Fitting a nanobody to a charged strand on an anti-sigma factor antagonist

This site poses a mixed chemical problem: a beta strand rich in lysine and arginine runs beside a helix bearing both oily and charged side chains. A binder has to cover that surface while paying for the water it strips from polar groups. The target is an anti-sigma factor antagonist from Spirochaetales. Every structure and binding outcome here comes from computation, not from experiment.

Target sequence: MELKIRKQGEIYIIDVSGDMDLYNTNQLKELFMKMLAKNIERFIINLENVSYIDSSGVGTLINIFSTVKQKNLKFYLANVHGTTKKVLELTKLMGFFPIAPSVEEALGAMQ

Starting nanobody: QVQLVESVGGLVQPGDSLRLSCAASGPTSNVVLEAWFRQVPGKEREFVSHIDAFGITKYADSVEGRFTISRDSAKRTVYLQMNTLAPEDTAAYYCAASLEFIVNRVPISAFSSWGQGTLVTVSS

Structure prediction before any mutation:
Amino acid sequence: MELKIRKQGEIYIIDVSGDMDLYNTNQLKELFMKMLAKNIERFIINLENVSYIDSSGVGTLINIFSTVKQKNLKFYLANVHGTTKKVLELTKLMGFFPIAPSVEEALGAMQ
Amino acid sequence: QVQLVESVGGLVQPGDSLRLSCAASGPTSNVVLEAWFRQVPGKEREFVSHIDAFGITKYADSVEGRFTISRDSAKRTVYLQMNTLAPEDTAAYYCAASLEFIVNRVPISAFSSWGQGTLVTVSS
């Protein structure tokens, strides 16, 4: 898993690349917790380059979004496609997350 | 784009200290990583230090414990405090900024904005 951070004004974008699995998904959770500690309030997780996701990866996304909701913060998943889309469909989570087709659309929705 | 201007370097003696500054202007709000590199003529530009948007610092092994990177966000300025200078620290020093930060891996190609460089000479 590779994590890349970008920002547009006060909105932070986490580009996730590679696999989201038991062995690496904690990296994303640790980054998110660090960002919360720095009072970041608007997040986009870009899944464009995610090639594989398992139950641990899905659990991490659930945990992040549940934390965001509890704190009344802003959150989108962007570019849910391929295997990731199939996993979220099979687990009936496509309606649970706020999802945008692209980072650009997620940014527009957060303005 | 983001513009970076380094302070004037200098000629110093071994064991001396010198502080460099890098003033940023333009659209700096999206900068997530700031760094110092150095280059000896005829050699590749090498990493010295960086500081990320969260204030976490990293140093090259050759300078750790002697050099300190810091940031004054109100002044839009990054500093490099260089202590216990040695002749091998003689180089052109460059500040750099990036709009993206790869966790645990920061290639030089990630830096989109560069200062003009400033010469630091430590006498032999």

Numbering is sequential along each chain, not by an antibody scheme. In the starting model, the nanobody's CDR3 pairs with the strand through backbone hydrogen bonds, F101 to target I5 and V103 to target L3. CDR1 lies around target K7, and F54 of CDR2 reaches the helix. Each trial mutates the template, meaning the best nanobody so far.

Trial 1 combines V31I, E100L and R105L. V31 grazes target K7, while E100 and R105 form salt bridges with target K4 and E2, respectively. The modelled interaction gets much weaker. I31 still only grazes, L100 rests on target K4 without pairing its charge, and L105 has no steady partner. Losing both salt bridges is the likely cost.

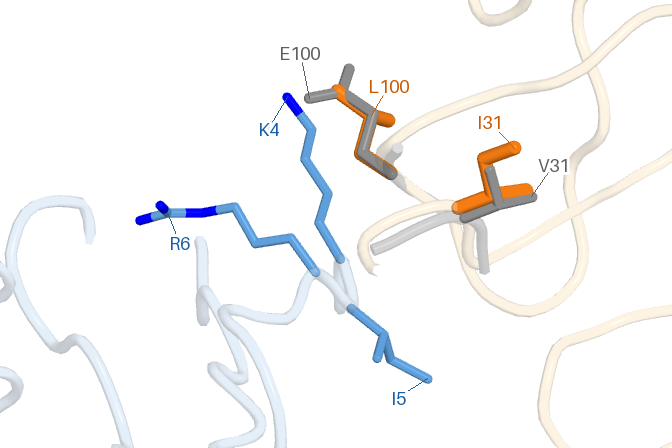
E100L and V31I near target K4, I5 and R6, with old side chains gray, new ones orange and target residues blue. Throughout, dashed lines are the polar contacts of just the one model drawn; the text goes by what most predictions agree on, which may be fewer bonds.

Trial 2 makes A53V in CDR2, where alanine has no lasting target contact. This is expected to enhance affinity, and V53 joins the template. The valine lies against target Y12, so its two extra methyl groups probably fill a gap beside the ring.

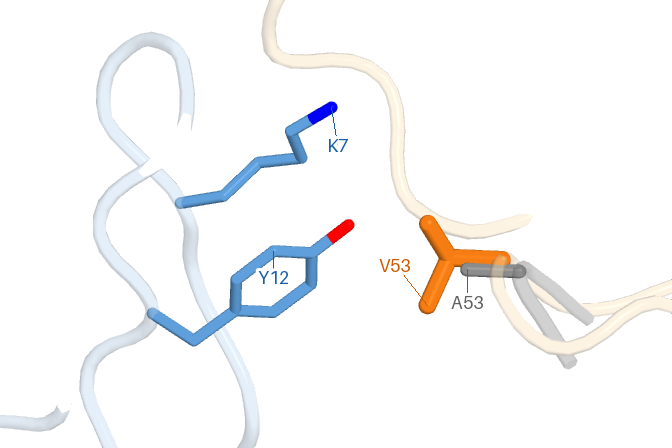
A53V beside target K7 and Y12.

Trial 3 tries F54L, L99F and R105L. F54 covers target I5, M35, K38 and I40, L99 skims target I5 and R6, and R105 pairs with target E2. The set is predicted to be harmless but no improvement, so the template stays. L54 retains target M35 and K38, including a backbone hydrogen bond to the latter, F99 remains peripheral, and L105 only brushes target E2. Unless the changes offset one another, that salt bridge looks dispensable.

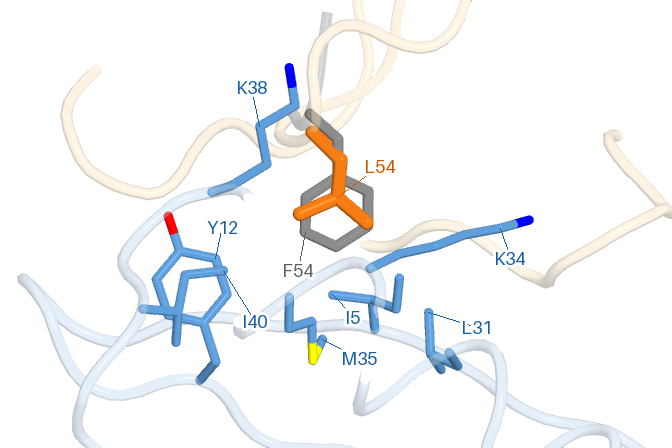
F54L among target I5, L31, M35, K38 and I40.

Trial 4 brings in V32Q, V53F and F101E. V32 sits against target R6 and K7, V53 against target Y12, and F101 against target I5. The variant is expected to be a far weaker binder. It cannot be placed reliably on the target, so there are no new contacts to interpret and no single mutation to blame.

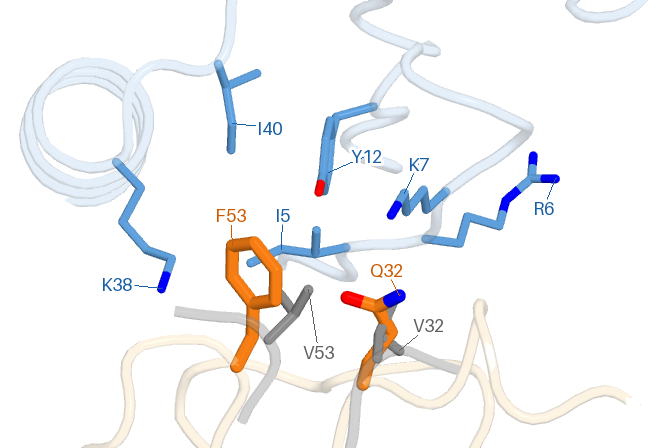
V32Q and V53F with target R6, K7 and Y12.

Trial 5 tests F101H alone, replacing a residue that meets target I5 through both packing and a backbone hydrogen bond. Predicted affinity is about unchanged, and the template keeps F101. Histidine preserves the hydrogen bond but loses the packing, which suggests that this side-chain contact is not essential.

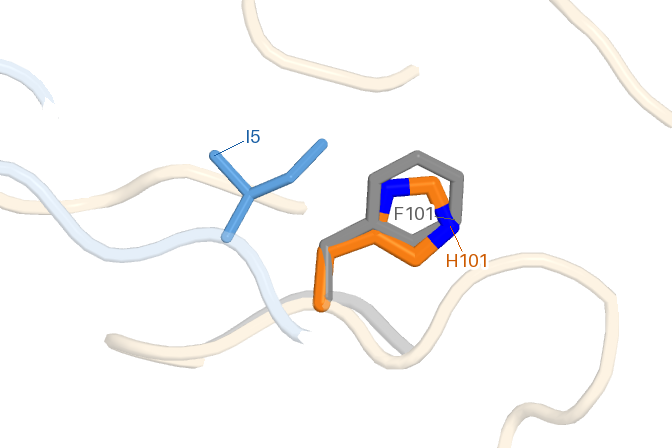
F101H next to target I5.

Trial 6 introduces S29E, R105K and A110L. S29 makes a backbone hydrogen bond to target K7, R105 pairs with target E2, and A110 has no regular contact. The modelled interaction gets stronger, and all three are carried forward. E29 keeps the hydrogen bond, neither K105 nor L110 holds a steady contact, and binder V103 shifts from target I5 to L31. These contacts do not explain the gain, though added negative charge may suit the basic strand.

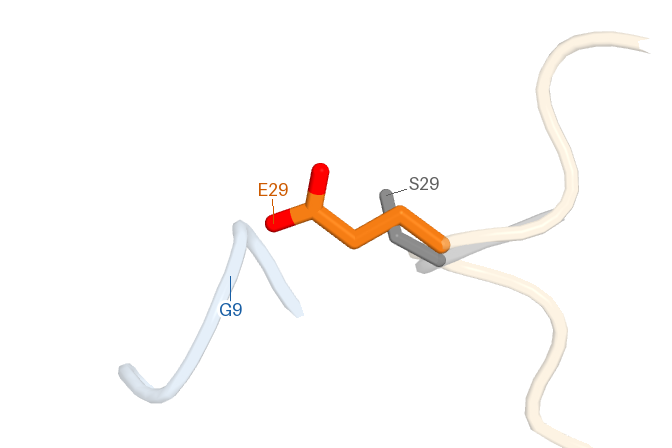
S29E near target G9.

Trial 7 makes G55D at a CDR2 glycine with no steady partner. The modelled interaction stays about the same, and the mutation is not adopted. D55 does form a salt bridge with target K38, but the cost of partly dehydrating both charges may cancel the attraction.

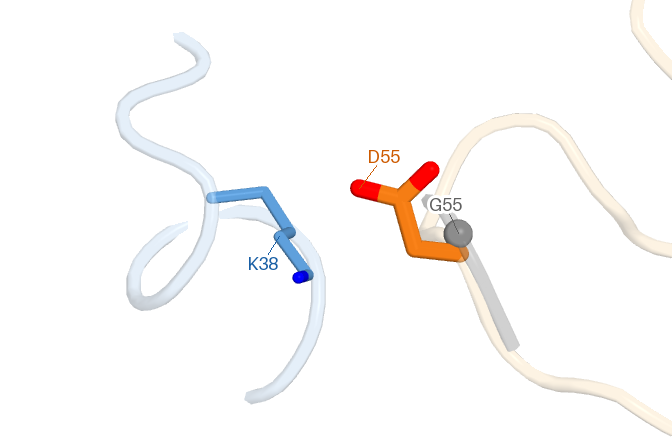
G55D beside target K38.

Trial 8 groups V32A, F54I, E100G and F101L. V32 contacts target R6 and K7, F54 spreads across the helix face, E100 pairs with target K4, and F101 lies on target I5. Together they are expected to reduce affinity sharply. A32 and G100 make only glancing contacts, I54 keeps just target M35 and K38, and L101 preserves the old contacts. Lost packing and the missing salt bridge probably outweigh new contacts from binder N30 to target Q8 and binder V53 to target K7.

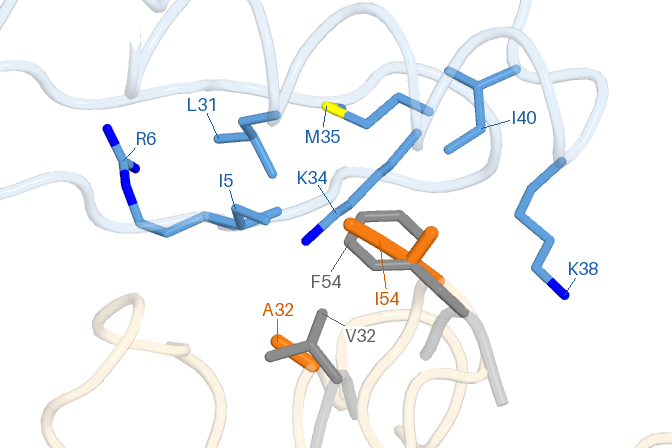
F54I and V32A with target I5, R6, M35 and K38.

Trial 9 isolates E100L, at the glutamate that bridges to target K4. It is predicted to be harmful. Leucine lies against both target K4 and R6, yet touching their hydrocarbon stems apparently cannot replace pairing with a positive charge.

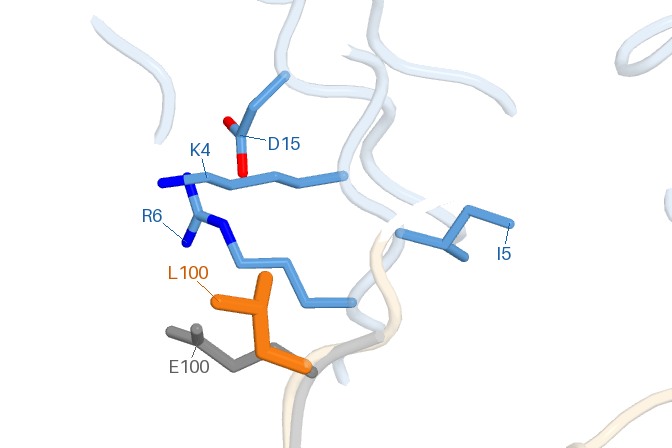
E100L near target K4, I5, R6 and D15.

Trial 10 applies E29Q, V32W and V53W. E29 hydrogen bonds to target K7, V32 rests on target R6 and K7, and V53 on target Y12. A much weaker binder is expected. W32 reaches target I5, R6 and Y12, and W53 reaches target K38 and I40, but binder positions 29, 30 and 54 lose their hydrogen bonds. The large rings plausibly push both loops out of position.

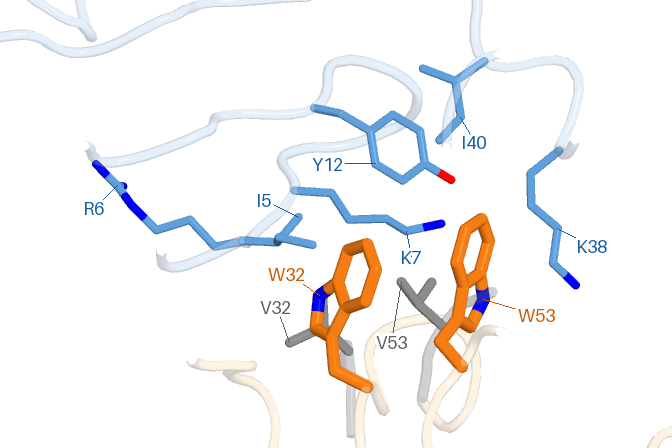
V32W and V53W among target R6, K7, Y12, K38 and I40.

Trial 11 combines G55D with S98A, N104G and P107I in CDR3. None of the old residues touches the target consistently. The combination is predicted to be helpful and becomes the template. D55 both lies against target K38 and pairs with its charge, and binder V103 regains target I5. The other three still lack steady contacts. Since G55D alone changed little, they may help by adjusting the shape of CDR3, perhaps in concert with D55.

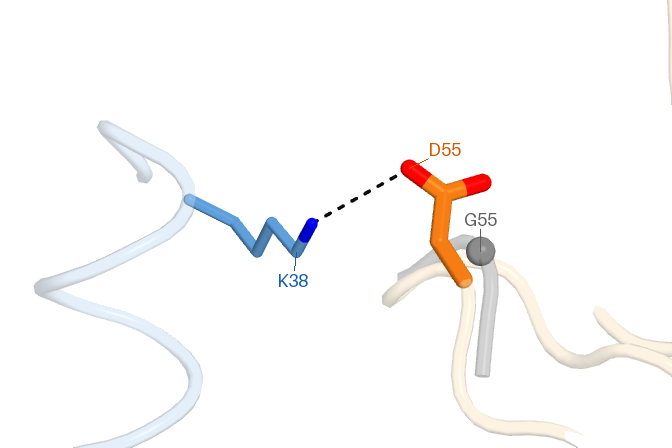
G55D and target K38.

Trial 12 tries E29S, E100Y, F101W and I107L. E29 contacts target K7 and G9, E100 pairs with target K4, F101 meets target I5, and I107 has no partner. The modelled interaction weakens greatly. S29 loses target G9, Y100 touches target K4 without a salt bridge, and binder I102 slips off that lysine, while W101 keeps the old contacts. The lost charge pair probably contributes, as in trial 9.

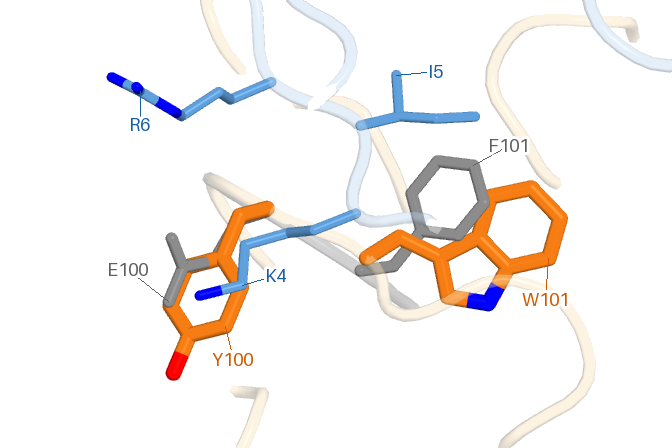
F101W and E100Y along target K4, I5 and R6.

Trial 13 makes N30Y, L99I, E100D and V103N. N30 touches target K7 and hydrogen bonds to the target G9 backbone, L99 skims the strand, E100 pairs with target K4, and V103 nestles among target L3, I5 and L31. This is predicted to be very harmful. Y30 moves to target Q8, I99 stays peripheral, and D100 makes no salt bridge, suggesting that reach matters as well as charge. N103 keeps the backbone pairing and hydrogen bonds to target K34, but loses target L31 and puts an amide in oily surroundings.

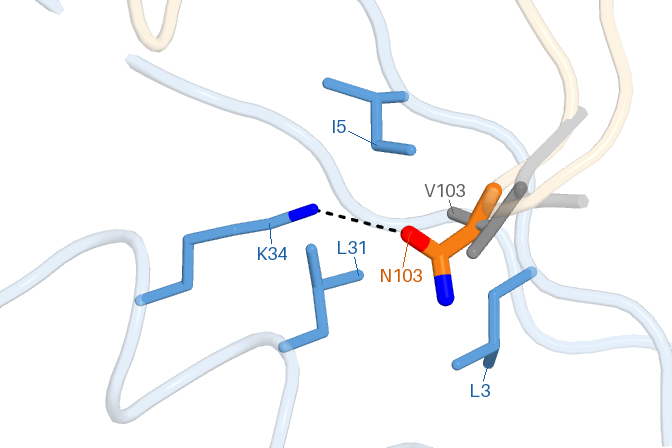
V103N among target L3, I5, L31 and K34.

Trial 14 tests V32D, at the valine lying against target R6 and K7. It is expected to reduce affinity greatly. Despite those positive neighbours, aspartate hardly touches them. Binder N30 also loses its bond to target G9, and binder V53 and F54 leave target Y12. The position seems to need nonpolar packing against the stems of the basic residues.

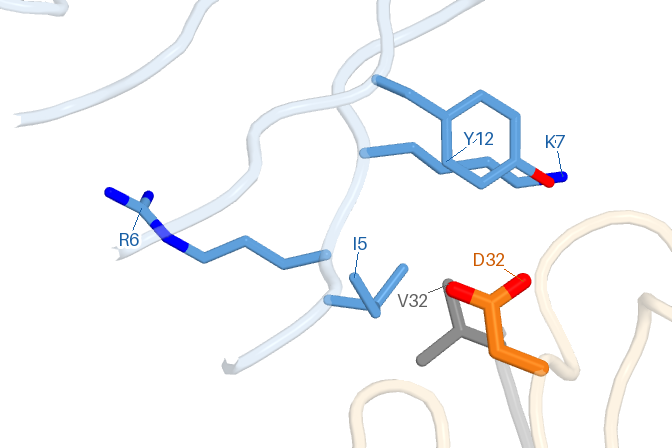
V32D near target I5, R6, K7 and Y12.

Trial 15 makes F101V, at the residue that packs and pairs with target I5. The result is expected to be a weaker binder. Valine retains both interactions, so contacts alone do not explain it. Given that histidine was tolerated, a flat ring may fit better than a beta-branched side chain.

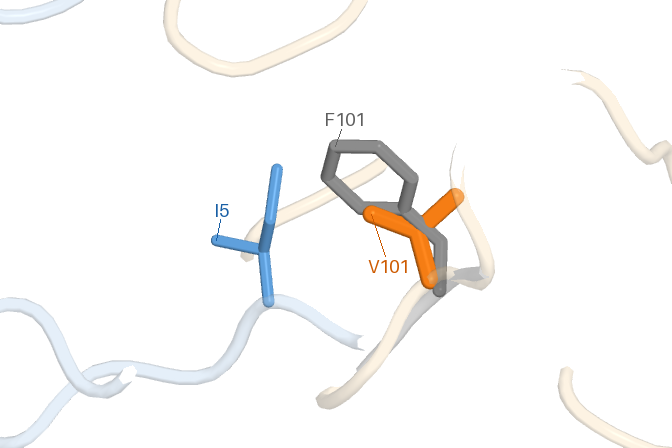
F101V next to target I5.

Trial 16 joins D55N, F101T and I102V. D55 pairs with target K38, F101 meets target I5, and I102 spans target E2 and K4. The modelled interaction gets weaker. N55 lets go of target K38 and V102 of target K4, while T101 keeps the old contacts. Either loss could matter, as could beta branching at 101.

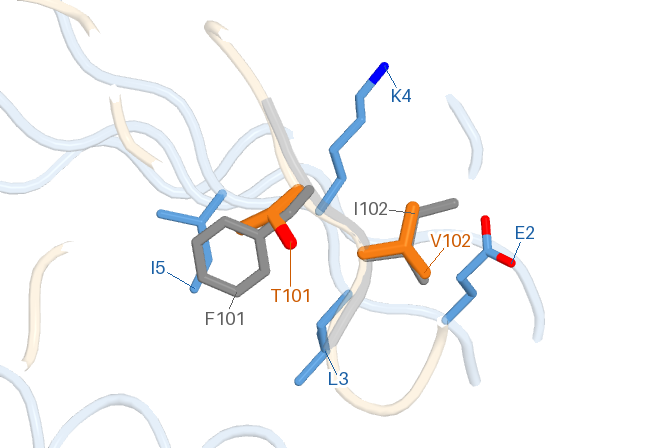
F101T and I102V along target E2, L3, K4 and I5.

Trial 17 introduces N30H, V31W, D55Q and V103F. N30 bonds to target G9, V31 grazes target K7, D55 pairs with target K38, and V103 contacts target L3, I5 and L31. The set is predicted to be strongly harmful. H30 shifts to target Q8, W31 remains marginal, and Q55 lacks the salt bridge. F103 trades target I5 for E30 and K34, perhaps because it is too large for valine's niche.

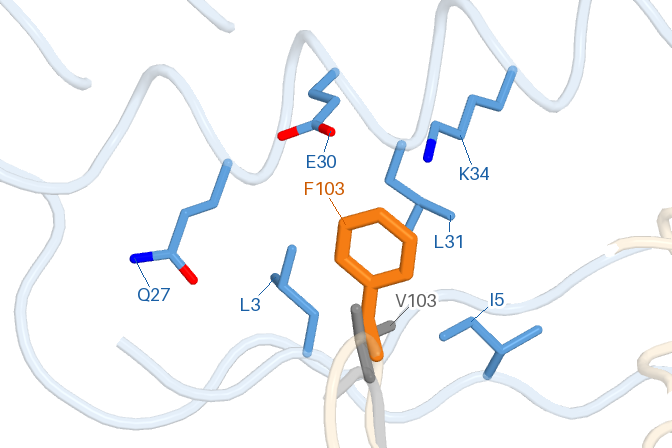
V103F among target L3, I5, E30, L31 and K34.

Trial 18 applies E29Q, N30P, D55K and E100R. E29 and N30 hydrogen bond to target K7 and G9, while D55 and E100 pair with target K38 and K4. Predicted affinity drops steeply. Both hydrogen bonds disappear, K55 scarcely reaches target K38, and R100 puts positive charge beside target K4. Repulsion probably compounds the lost bonds.

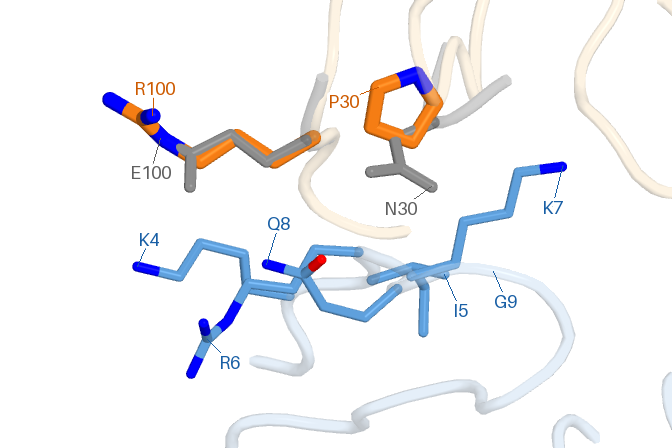
E100R and N30P along target K4 through G9.

The best design overall is the template from trial 11, carrying S29E, A53V, G55D, S98A, N104G, R105K, P107I and A110L. It is expected to be a far stronger binder than the start, and its interface is modelled with confidence. In that model, binder I56 also touches target K34, and binder K105 forms a salt bridge with target E2.

Final nanobody: QVQLVESVGGLVQPGDSLRLSCAASGPTENVVLEAWFRQVPGKEREFVSHIDVFDITKYADSVEGRFTISRDSAKRTVYLQMNTLAPEDTAAYYCAAALEFIVGKVIISLFSSWGQGTLVTVSS

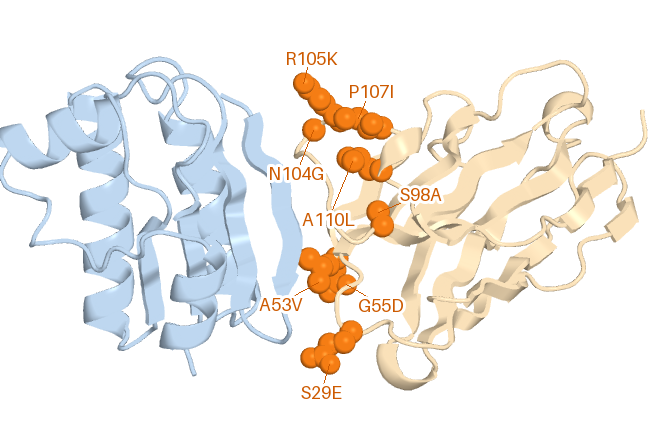
The final complex, with the target pale blue, the binder pale orange and side chains that differ from the start as orange spheres.

For this target, the predictions favor a CDR3 whose backbone at 101 and 103 pairs with target I5 and L3. Around that pairing they favor glutamate at 100 to reach target K4 and a modest ring at 101. Isoleucine at 102 and valine at 103 supply packing, though both were only tested alongside other mutations. In CDR1, they favor compact, nonpolar V32 against target R6 and K7, with the hydrogen bonds from 29 and 30 intact. In CDR2, they favor valine at 53 against target Y12 and a hydrophobic residue at 54 on the helix. Aspartate at 55 complements target K38 but gives no predicted gain alone, and the salt bridge from 105 appears optional.

The predictions argue against removing or reversing the charge at 100, placing an acid at 32, beta branching at 101, and crowding 32 and 53 with large rings together. Even on this basic surface, an acidic residue seems useful mainly where it can approach a positive group without displacing nonpolar packing.